Fitting an antibody to the acidic face of a ferredoxin

The surface this antibody covered on bacterial ferredoxin, a small iron-sulfur electron carrier, was made of loops and short stretches of helix. It mixed a nonpolar patch of proline, valine, isoleucine and alanine with negatively charged aspartates and glutamates.

Ferredoxin sequence: MTYVIAEPCIGVKDGACIDVCPVDCIYTTPEADQMFINPDECIDCAACEPVCPVAAIFAEDQVPAKWEAFKAKNREFFIGKDLNALKEATRLAPKKLKA

Starting antibody Fv: VH: QVQLVQSGAEVKKPGSSVKVSCKASGGSFSRSIINWVRQAPGQGLEWMGGIIIRRGHTNYAQKFQGRVTITADKSTSTAYMELSSLRSEDTAVYYCARNDYTRRRRGLGMFVWGQGTTVTVSS VL: QSVLTQPPSASGTPGQRVTISCSGSSSNIGRYRVNWYQQLPGTAPKLLIYDNNKRPSGVPDRFSGSKSGTSASLAISGLQSEDEADYYCAALDAKTAGTVFGGGIKLTVL

Backbone model:
């Protein structure tokens, strides 16, 4: 099971979730509208959920029905991408877009 | 095997500070979380705070906010907990405990505990 | 002030099954995974159960964990005298983004 970043993250990208992820599985790019959790790397520890200032993060089985599509959006973000390049893009991407 | 070895017992006066060390061996120190948990005589376990080593991110229980500082030194694989403005109620055994997780050992269980450091605060 | 509530004591006789409870809220056990720790007298705590119901290497299968709603349980089957110890539940708490422990329960084997 994994965690999912849903609609409240769009346009915010605060970054607190990245700081607390013990396996460093939360990514973005300068062009992306949100942060994304790689479901293949997530260890299901929940550490990212309570630190999100906009409450955008959910356990996969607790994602509200209105945001079901975000399960796929998080997974599909990683298709065809090199994780090493994504780590650098994540470091460079602007964060805290709405203070 | 992963081990945590803590610094020795300390006797402190009220108003002073104590800094306890926790040296880790085995596993990847940089991919671990070090927690500090204390236990006053005859009492239960009390989480004080922790540090995510990779990010240097600290989180403190509200009761200790402003009095506790948790740090780490990656080059020596050692975490530290400093508690200031000591009172007699801070007399306790202080433990460090490590989450040493992998994709196979998921969750935030504290798999390895140090032996404990007794801190006595007496006038 | 323990955020998770445990009875202060429990008892059983050798060979029995005992269940140790832990009550929380929607901000902790209702949302996050539960760990259990055993503390033998005069020793450091040891992880007994993680991720609600998983056993670390070396923990006998007579120890089992479960969770339902905002409560968790530790069951010990085939109770033995060496099981006499204090038992603590723990979980992440959403309000503090940190770990909370139960007050602990002293298990006596009669």
């Amino acid at each position: 099971m994994t965690y999912v970043i849903a609609e409240p993250c769009i346009g915010v990208k605060d970054g607190a979730c990245i700081d607390v992820c013990p396996v460093d599985c939360i990514y973005t790019t300068p062009e992306a509208d949100q942060m994304f959790i790689n479901p293949d790397e997530c260890i299901d520890c929940a550490a990212c959920e309570p630190v999100c200032p906009v409450a955008a993060i959910f356990a996969e089985d607790q994602v509200p029905a209105k945001w079901e599509a975000f399960k796929a959006k998080n997974r599909e973000f990683f298709i065809g991408k090199d994780l090493n390049a994504l780590k650098e893009a994540t470091r460079l991407a602007p964060k805290k877009l709405k203070a | 095997q992963v081990q945590l070895v803590q610094s020795g017992a300390e006797v402190k006066k009220p108003g002073s500070s104590v800094k306890v060390s926790c040296k880790a061996s085995g596993g990847s120190f940089s991919r671990s979380i070090i927690n500090w948990v204390r236990q006053a005589p005859g009492q239960g376990l009390e989480w004080m705070g922790g540090i995510i080593i990779r990010r240097g991110h600290t989180n403190y229980a509200q009761k200790f906010q402003g009095r506790v500082t948790i740090t780490a030194d990656k080059s020596t694989s050692t975490a530290y907990m400093e508690l200031s403005s000591l009172r007699s109620e801070d007399t306790a055994v202080y433990y460090c405990a490590r989450n040493d997780y992998t994709r196979r050992r998921r969750g935030l269980g504290m798999f390895v505990w140090g032996q404990g450091t007794t801190v006595t605060v007496s006038s | 002030q323990s955020v998770l509530t445990q009875p202060p004591s429990a008892s059983g006789t050798p060979g029995q099954r005992v269940t140790i409870s832990c009550s929380g809220s929607s901000s902790n056990i209702g949302r996050y995974r539960v760990n259990w720790y055993q503390q033998l007298p005069g020793t450091a705590p040891k992880l007994l159960i993680y991720d609600n119901n998983k056993r670390p290497s070396g923990v006998p299968d007579r120890f089992s964990g479960s969770k339902s709603g905002t409560s968790a349980s530790l069951a010990i089957s085939g109770l033995q005298s060496e099981d006499e110890a204090d038992y603590y539940c723990a979980a992440l708490d959403a309000k503090t983004a940190g770990t909370v422990f139960g007050g602990g329960i002293k298990l006596t084997v009669l």

All structures and outcomes here were computed rather than measured, with each replacement judged by how a structure-predicting model rated the interface. Antibody residues are marked HC (heavy chain) or LC (light chain) and numbered sequentially along each chain, while unmarked residues belong to ferredoxin. Each mutant was built on and compared with the current lead, initially the starting design.

The first mutant, LC L92V, shortened a leucine that rested against Ala46 and Pro50. It was predicted to destabilize the complex. The antibody could not be placed reliably, so its new contacts were unknown, but valine may have lacked the reach for this patch.

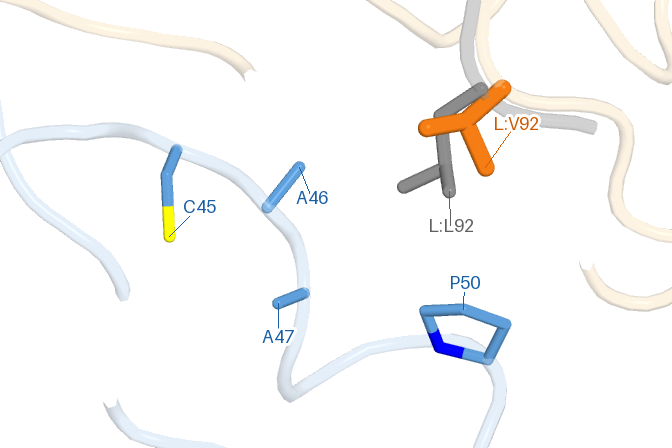
LC L92V near Ala46 and Pro50, with the old side chain gray, the new one orange and ferredoxin residues blue. These views use one predicted model apiece and draw its polar contacts as dashes; some don't hold up in repeat predictions, and the text doesn't count them.

HC R55Y + Y101I + R106Y altered both HC Arg55, which touched Ile18 and formed a salt bridge with Asp24, and the third heavy-chain binding loop. There, HC Tyr101 covered Pro22, Val23 and Ile43, and HC Arg106 met Ile43 and the Cys42 backbone. The result was a predicted loss. No dependable structure emerged, though removing positive charge beside an acidic surface was a plausible cost.

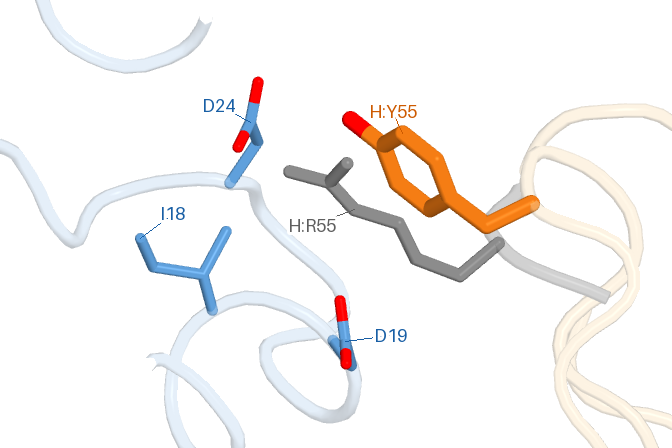
HC R55Y beside Ile18, Asp19 and Asp24.

LC R31N + A97Y replaced an arginine lying against Glu49 and an alanine touching Pro50. The pair was predicted to diminish binding. With the binding geometry uncertain, lost charge could not be separated from added bulk.

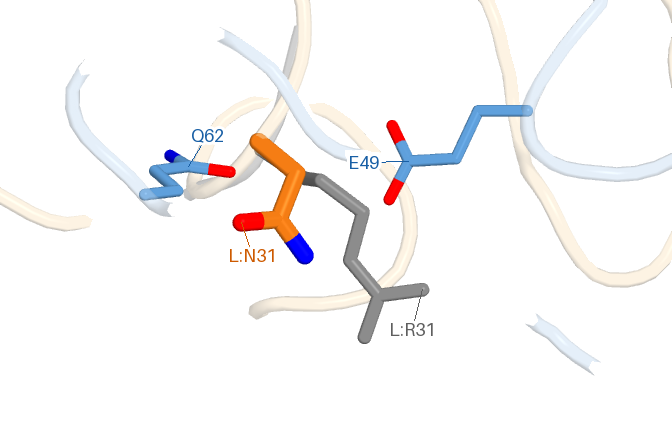
LC R31N with Glu49 and Gln62.

LC L92I swapped the leucine on Ala46 and Pro50 for its isomer. This brought a predicted loss and no trustworthy arrangement of the partners. Isoleucine and valine both branch next to the backbone, suggesting that leucine's shape mattered beyond its greasiness.

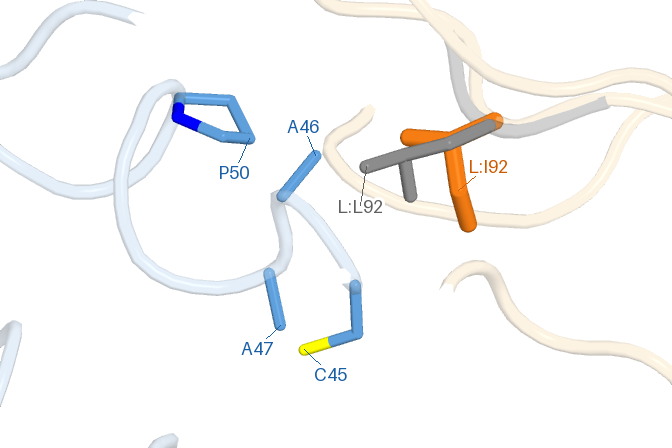
LC L92I among Cys45, Ala46, Ala47 and Pro50.

HC R106Y + LC A97D changed the arginine that hydrogen-bonded to the Cys42 backbone and the alanine on Pro50. The mutant was predicted to destabilize the complex. Its contacts were unresolved, but both replacements made the antibody more negative, which probably suited this target poorly.

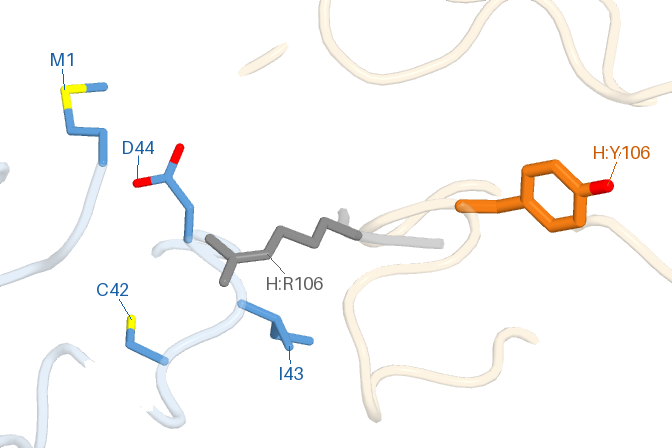
HC R106Y near Met1, Cys42, Ile43 and Asp44.

HC H57V + LC A97Y exchanged a histidine resting on Val20 and, again, the alanine on Pro50. A predicted loss followed, without a settled placement. Every mutant enlarging LC Ala97 had fallen behind, hinting at limited room, although each carried another replacement too.

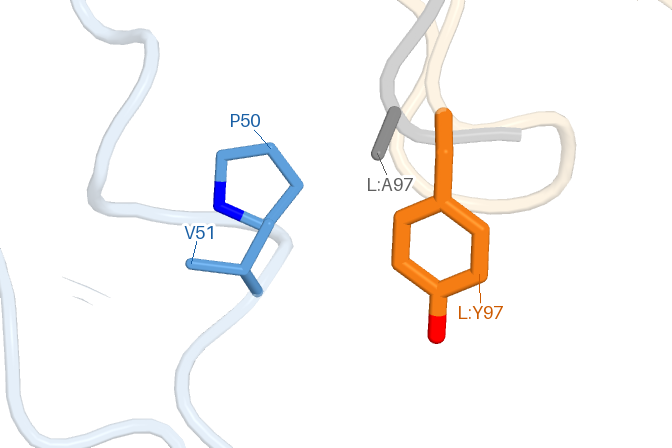
LC A97Y beside Pro50 and Val51.

LC R33Q put neutral glutamine in place of an arginine salt-bridged to Asp44. This alone was predicted to diminish binding. The modelled complex was too uncertain to inspect, but the missing charge pair was the simplest explanation.

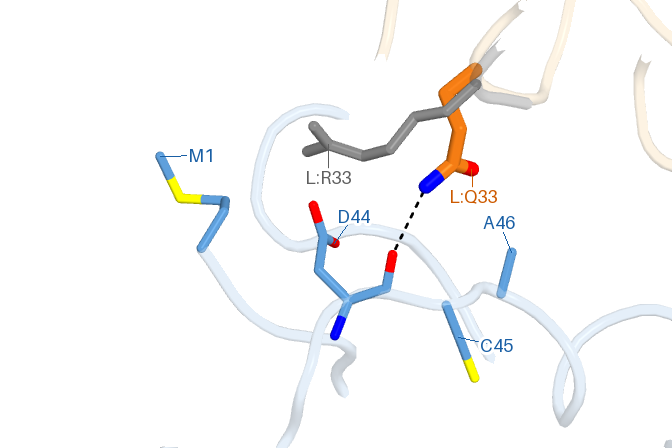
LC R33Q with Met1, Asp44, Cys45 and Ala46.

HC I33T + L108N introduced polar residues where isoleucine had touched Pro22 and leucine had touched Cys45. The mutant was predicted to stabilize the complex greatly and became the current lead. HC Thr33 made no consistent contact and HC Asn108 only grazed Cys45, so their contacts did not explain the gain. Either replacement might have let neighboring loops settle better.

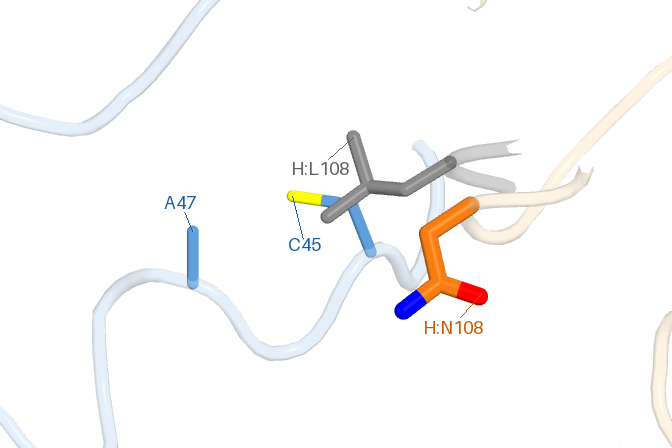
HC L108N near Cys45 and Ala47.

HC Y101V + HC R104E + LC A94P changed the tyrosine on Pro22 and Ile43, an arginine with no regular target partner, and an alanine that brushed Pro50. This gave a predicted gain, and all three were carried forward. HC Val101 kept the tyrosine's contacts, HC Glu104 stayed unengaged, and LC Pro94 still brushed Pro50. Elsewhere, HC Arg103 added hydrogen bonds to the Pro39 and Cys42 backbones and HC Arg106 paired with Asp44, while some packing on Asp24 and Glu49 disappeared. The benefit may therefore have been indirect.

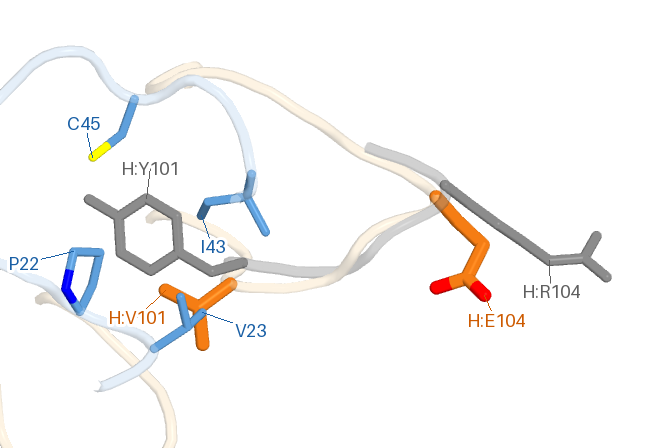
HC Y101V + R104E with Pro22, Val23, Ile43 and Cys45.

HC G107P + HC N108Y + LC R33H replaced a glycine sharing a backbone hydrogen bond with Ile43, the asparagine near Cys45, and the arginine engaging Met1 and Asp44. The predicted loss was large, and no reliable binding mode remained. Proline restricts the backbone and lacks an amide hydrogen, while histidine is mostly neutral, so several causes were possible.

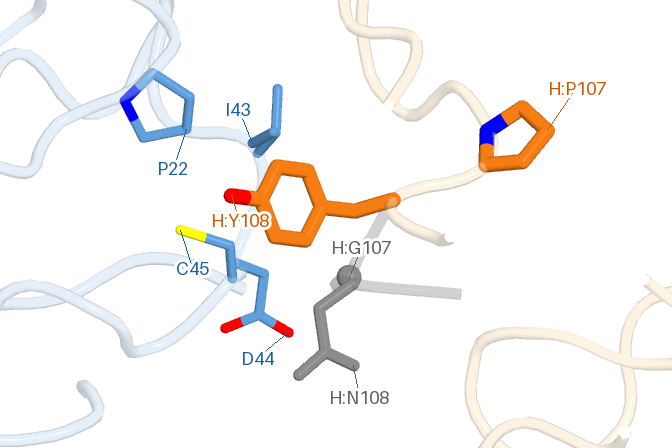
HC G107P + N108Y near Pro22, Ile43, Asp44 and Cys45.

HC R54Q + R55L + N108F changed an arginine skimming Pro22, Val23 and Asp24, its neighbor that held Ile18, Asp19 and Asp24, and the asparagine by Cys45. It was predicted to diminish binding sharply. Contacts could not be assigned, but losing the Asp24 salt bridge or crowding HC position 108 with a ring could have contributed.

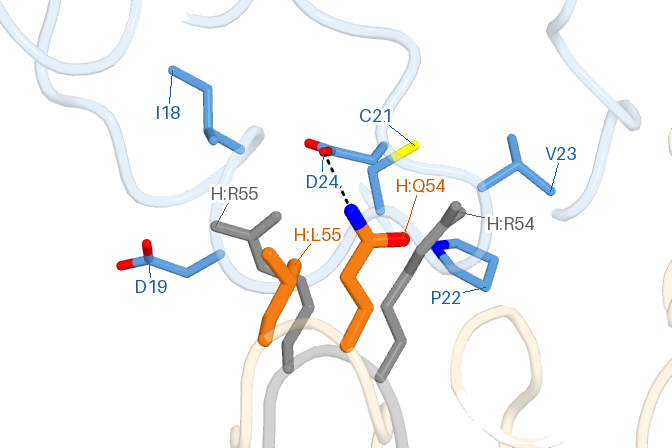
HC R54Q + R55L beside Ile18, Asp19, Pro22 and Asp24.

HC R103W + R106Y substituted aromatics for arginines that together hydrogen-bonded to the backbones of Met1, Pro39, Asp40 and Cys42 and paired with Asp44. The mutant was predicted to destabilize the complex. Neither ring found a lasting partner, and HC Val101 slipped off Pro22. The rings apparently could not reproduce arginine's flexible, charged reach.

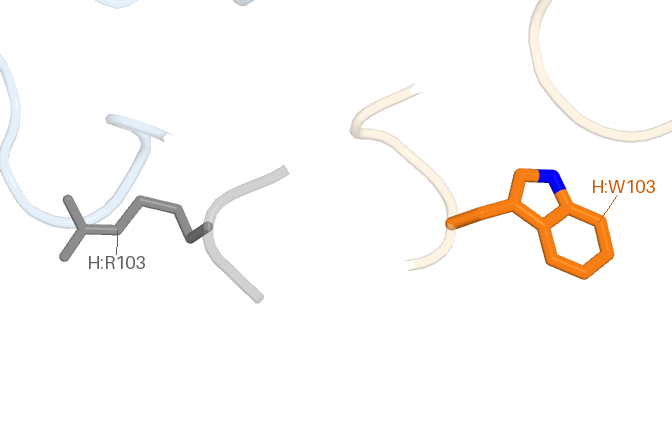
HC R103W, with no ferredoxin residue close enough to draw.

HC R103M + G107Y altered the arginine bonded to Pro39, Asp40 and Cys42 and the glycine bonded to Ile43. The outcome was a predicted loss. Neither newcomer engaged ferredoxin consistently, and HC Arg106 let go of Met1. Methionine's side chain cannot donate hydrogen bonds, which may have been part of the cost.

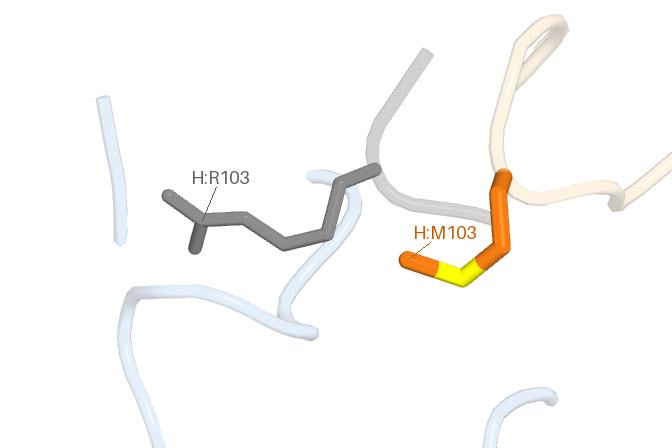
HC R103M, with no ferredoxin residue within drawing range.

HC G107Y changed only the glycine paired with the Ile43 backbone. It was predicted to diminish binding. That hydrogen bond vanished, as did those from HC Arg103 to Pro39 and Cys42, and new contacts from HC Asn108 and LC Leu92 did not compensate. Glycine probably allowed a loop shape or close approach that tyrosine could not.

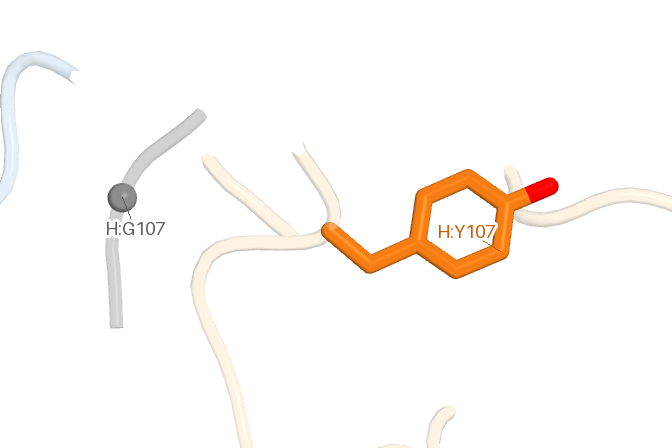
HC G107Y, with no ferredoxin residue near enough to show.

HC V101Y returned tyrosine to the position where valine touched Pro22 and Ile43. It was predicted to boost binding and became the current lead. The ring reached Val23 as well, and HC Arg54 again lay against Asp24. Fuller coverage of the nonpolar patch likely helped, implying that the earlier gain had come from HC R104E, LC A94P or both, despite the valine.

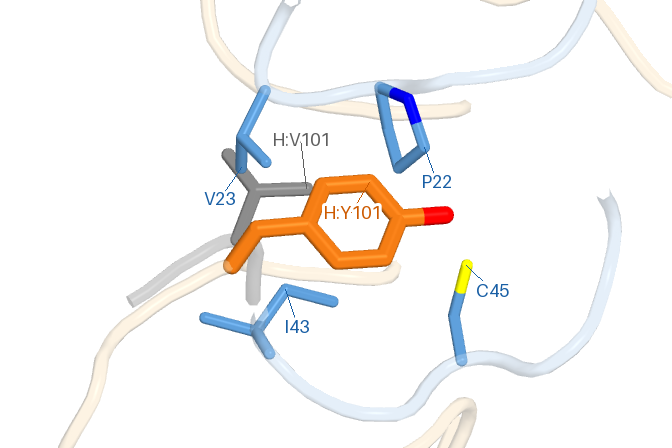
HC V101Y with Pro22, Val23, Ile43 and Cys45.

HC R106M + LC L92V replaced the arginine engaging Met1, Cys42, Ile43 and Asp44 and the leucine on Ala46 and Pro50. A large predicted loss resulted. Methionine held no persistent contact, valine merely grazed Ala46, and HC Arg103 lost its bonds to Pro39 and Asp40. Since LC L92V had been unfavorable alone in the starting design, both replacements may have contributed.

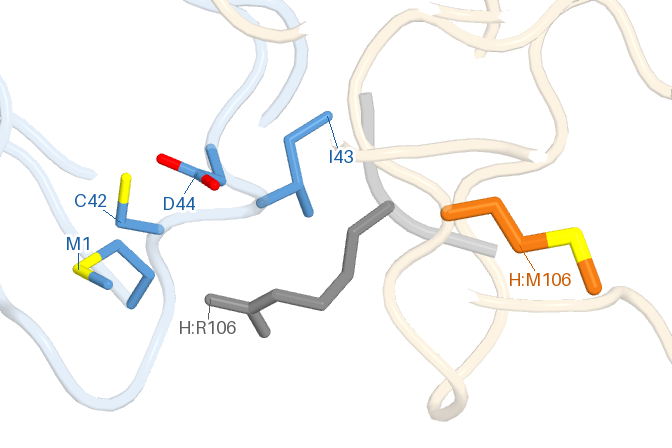
HC R106M beside Met1, Cys42, Ile43 and Asp44.

The best design overall carried HC I33T + HC R104E + HC L108N + LC A94P. It showed a large predicted gain over the start, with a confidently modelled interface.

Final antibody Fv: VH: QVQLVQSGAEVKKPGSSVKVSCKASGGSFSRSTINWVRQAPGQGLEWMGGIIIRRGHTNYAQKFQGRVTITADKSTSTAYMELSSLRSEDTAVYYCARNDYTRERRGNGMFVWGQGTTVTVSS VL: QSVLTQPPSASGTPGQRVTISCSGSSSNIGRYRVNWYQQLPGTAPKLLIYDNNKRPSGVPDRFSGSKSGTSASLAISGLQSEDEADYYCAALDPKTAGTVFGGGIKLTVL

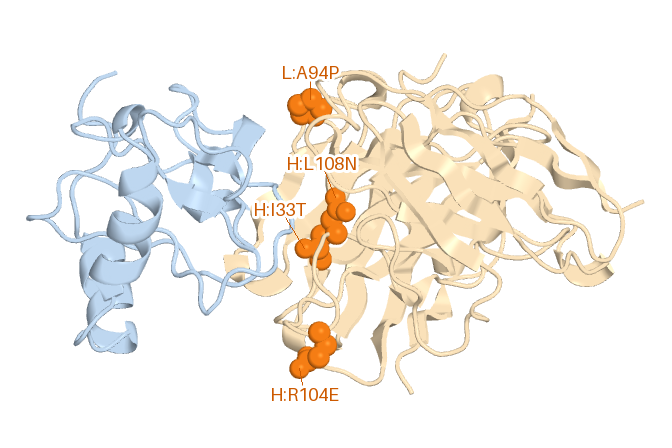
The final complex, with ferredoxin pale blue, the antibody pale orange and side chains differing from the start as orange spheres.

Taken together, the predictions favored arginines placed against ferredoxin's acids and exposed backbone. HC Arg54 and HC Arg55 paired with Asp24, HC Arg106 and LC Arg33 with Asp44, and LC Arg31 with Glu49, while HC Arg103 bonded to the Pro39, Asp40 and Cys42 backbones. Of these, only LC Arg33 was tested alone. Placement seemed to matter more than total charge, since the unengaged HC position 104 accepted glutamate.

On the nonpolar surface, the predictions favored a broad ring at HC Tyr101 over Pro22, Val23 and Ile43, and the shape of LC Leu92 against Ala46 and Pro50, with HC Gly107 left free to meet the Ile43 backbone. Small polar residues at HC positions 33 and 108 were favored as a pair. The changes to avoid were removing the contacting arginines, putting valine or isoleucine at LC position 92, and adding bulk at HC position 107 or, less certainly, at HC position 108 and LC position 97.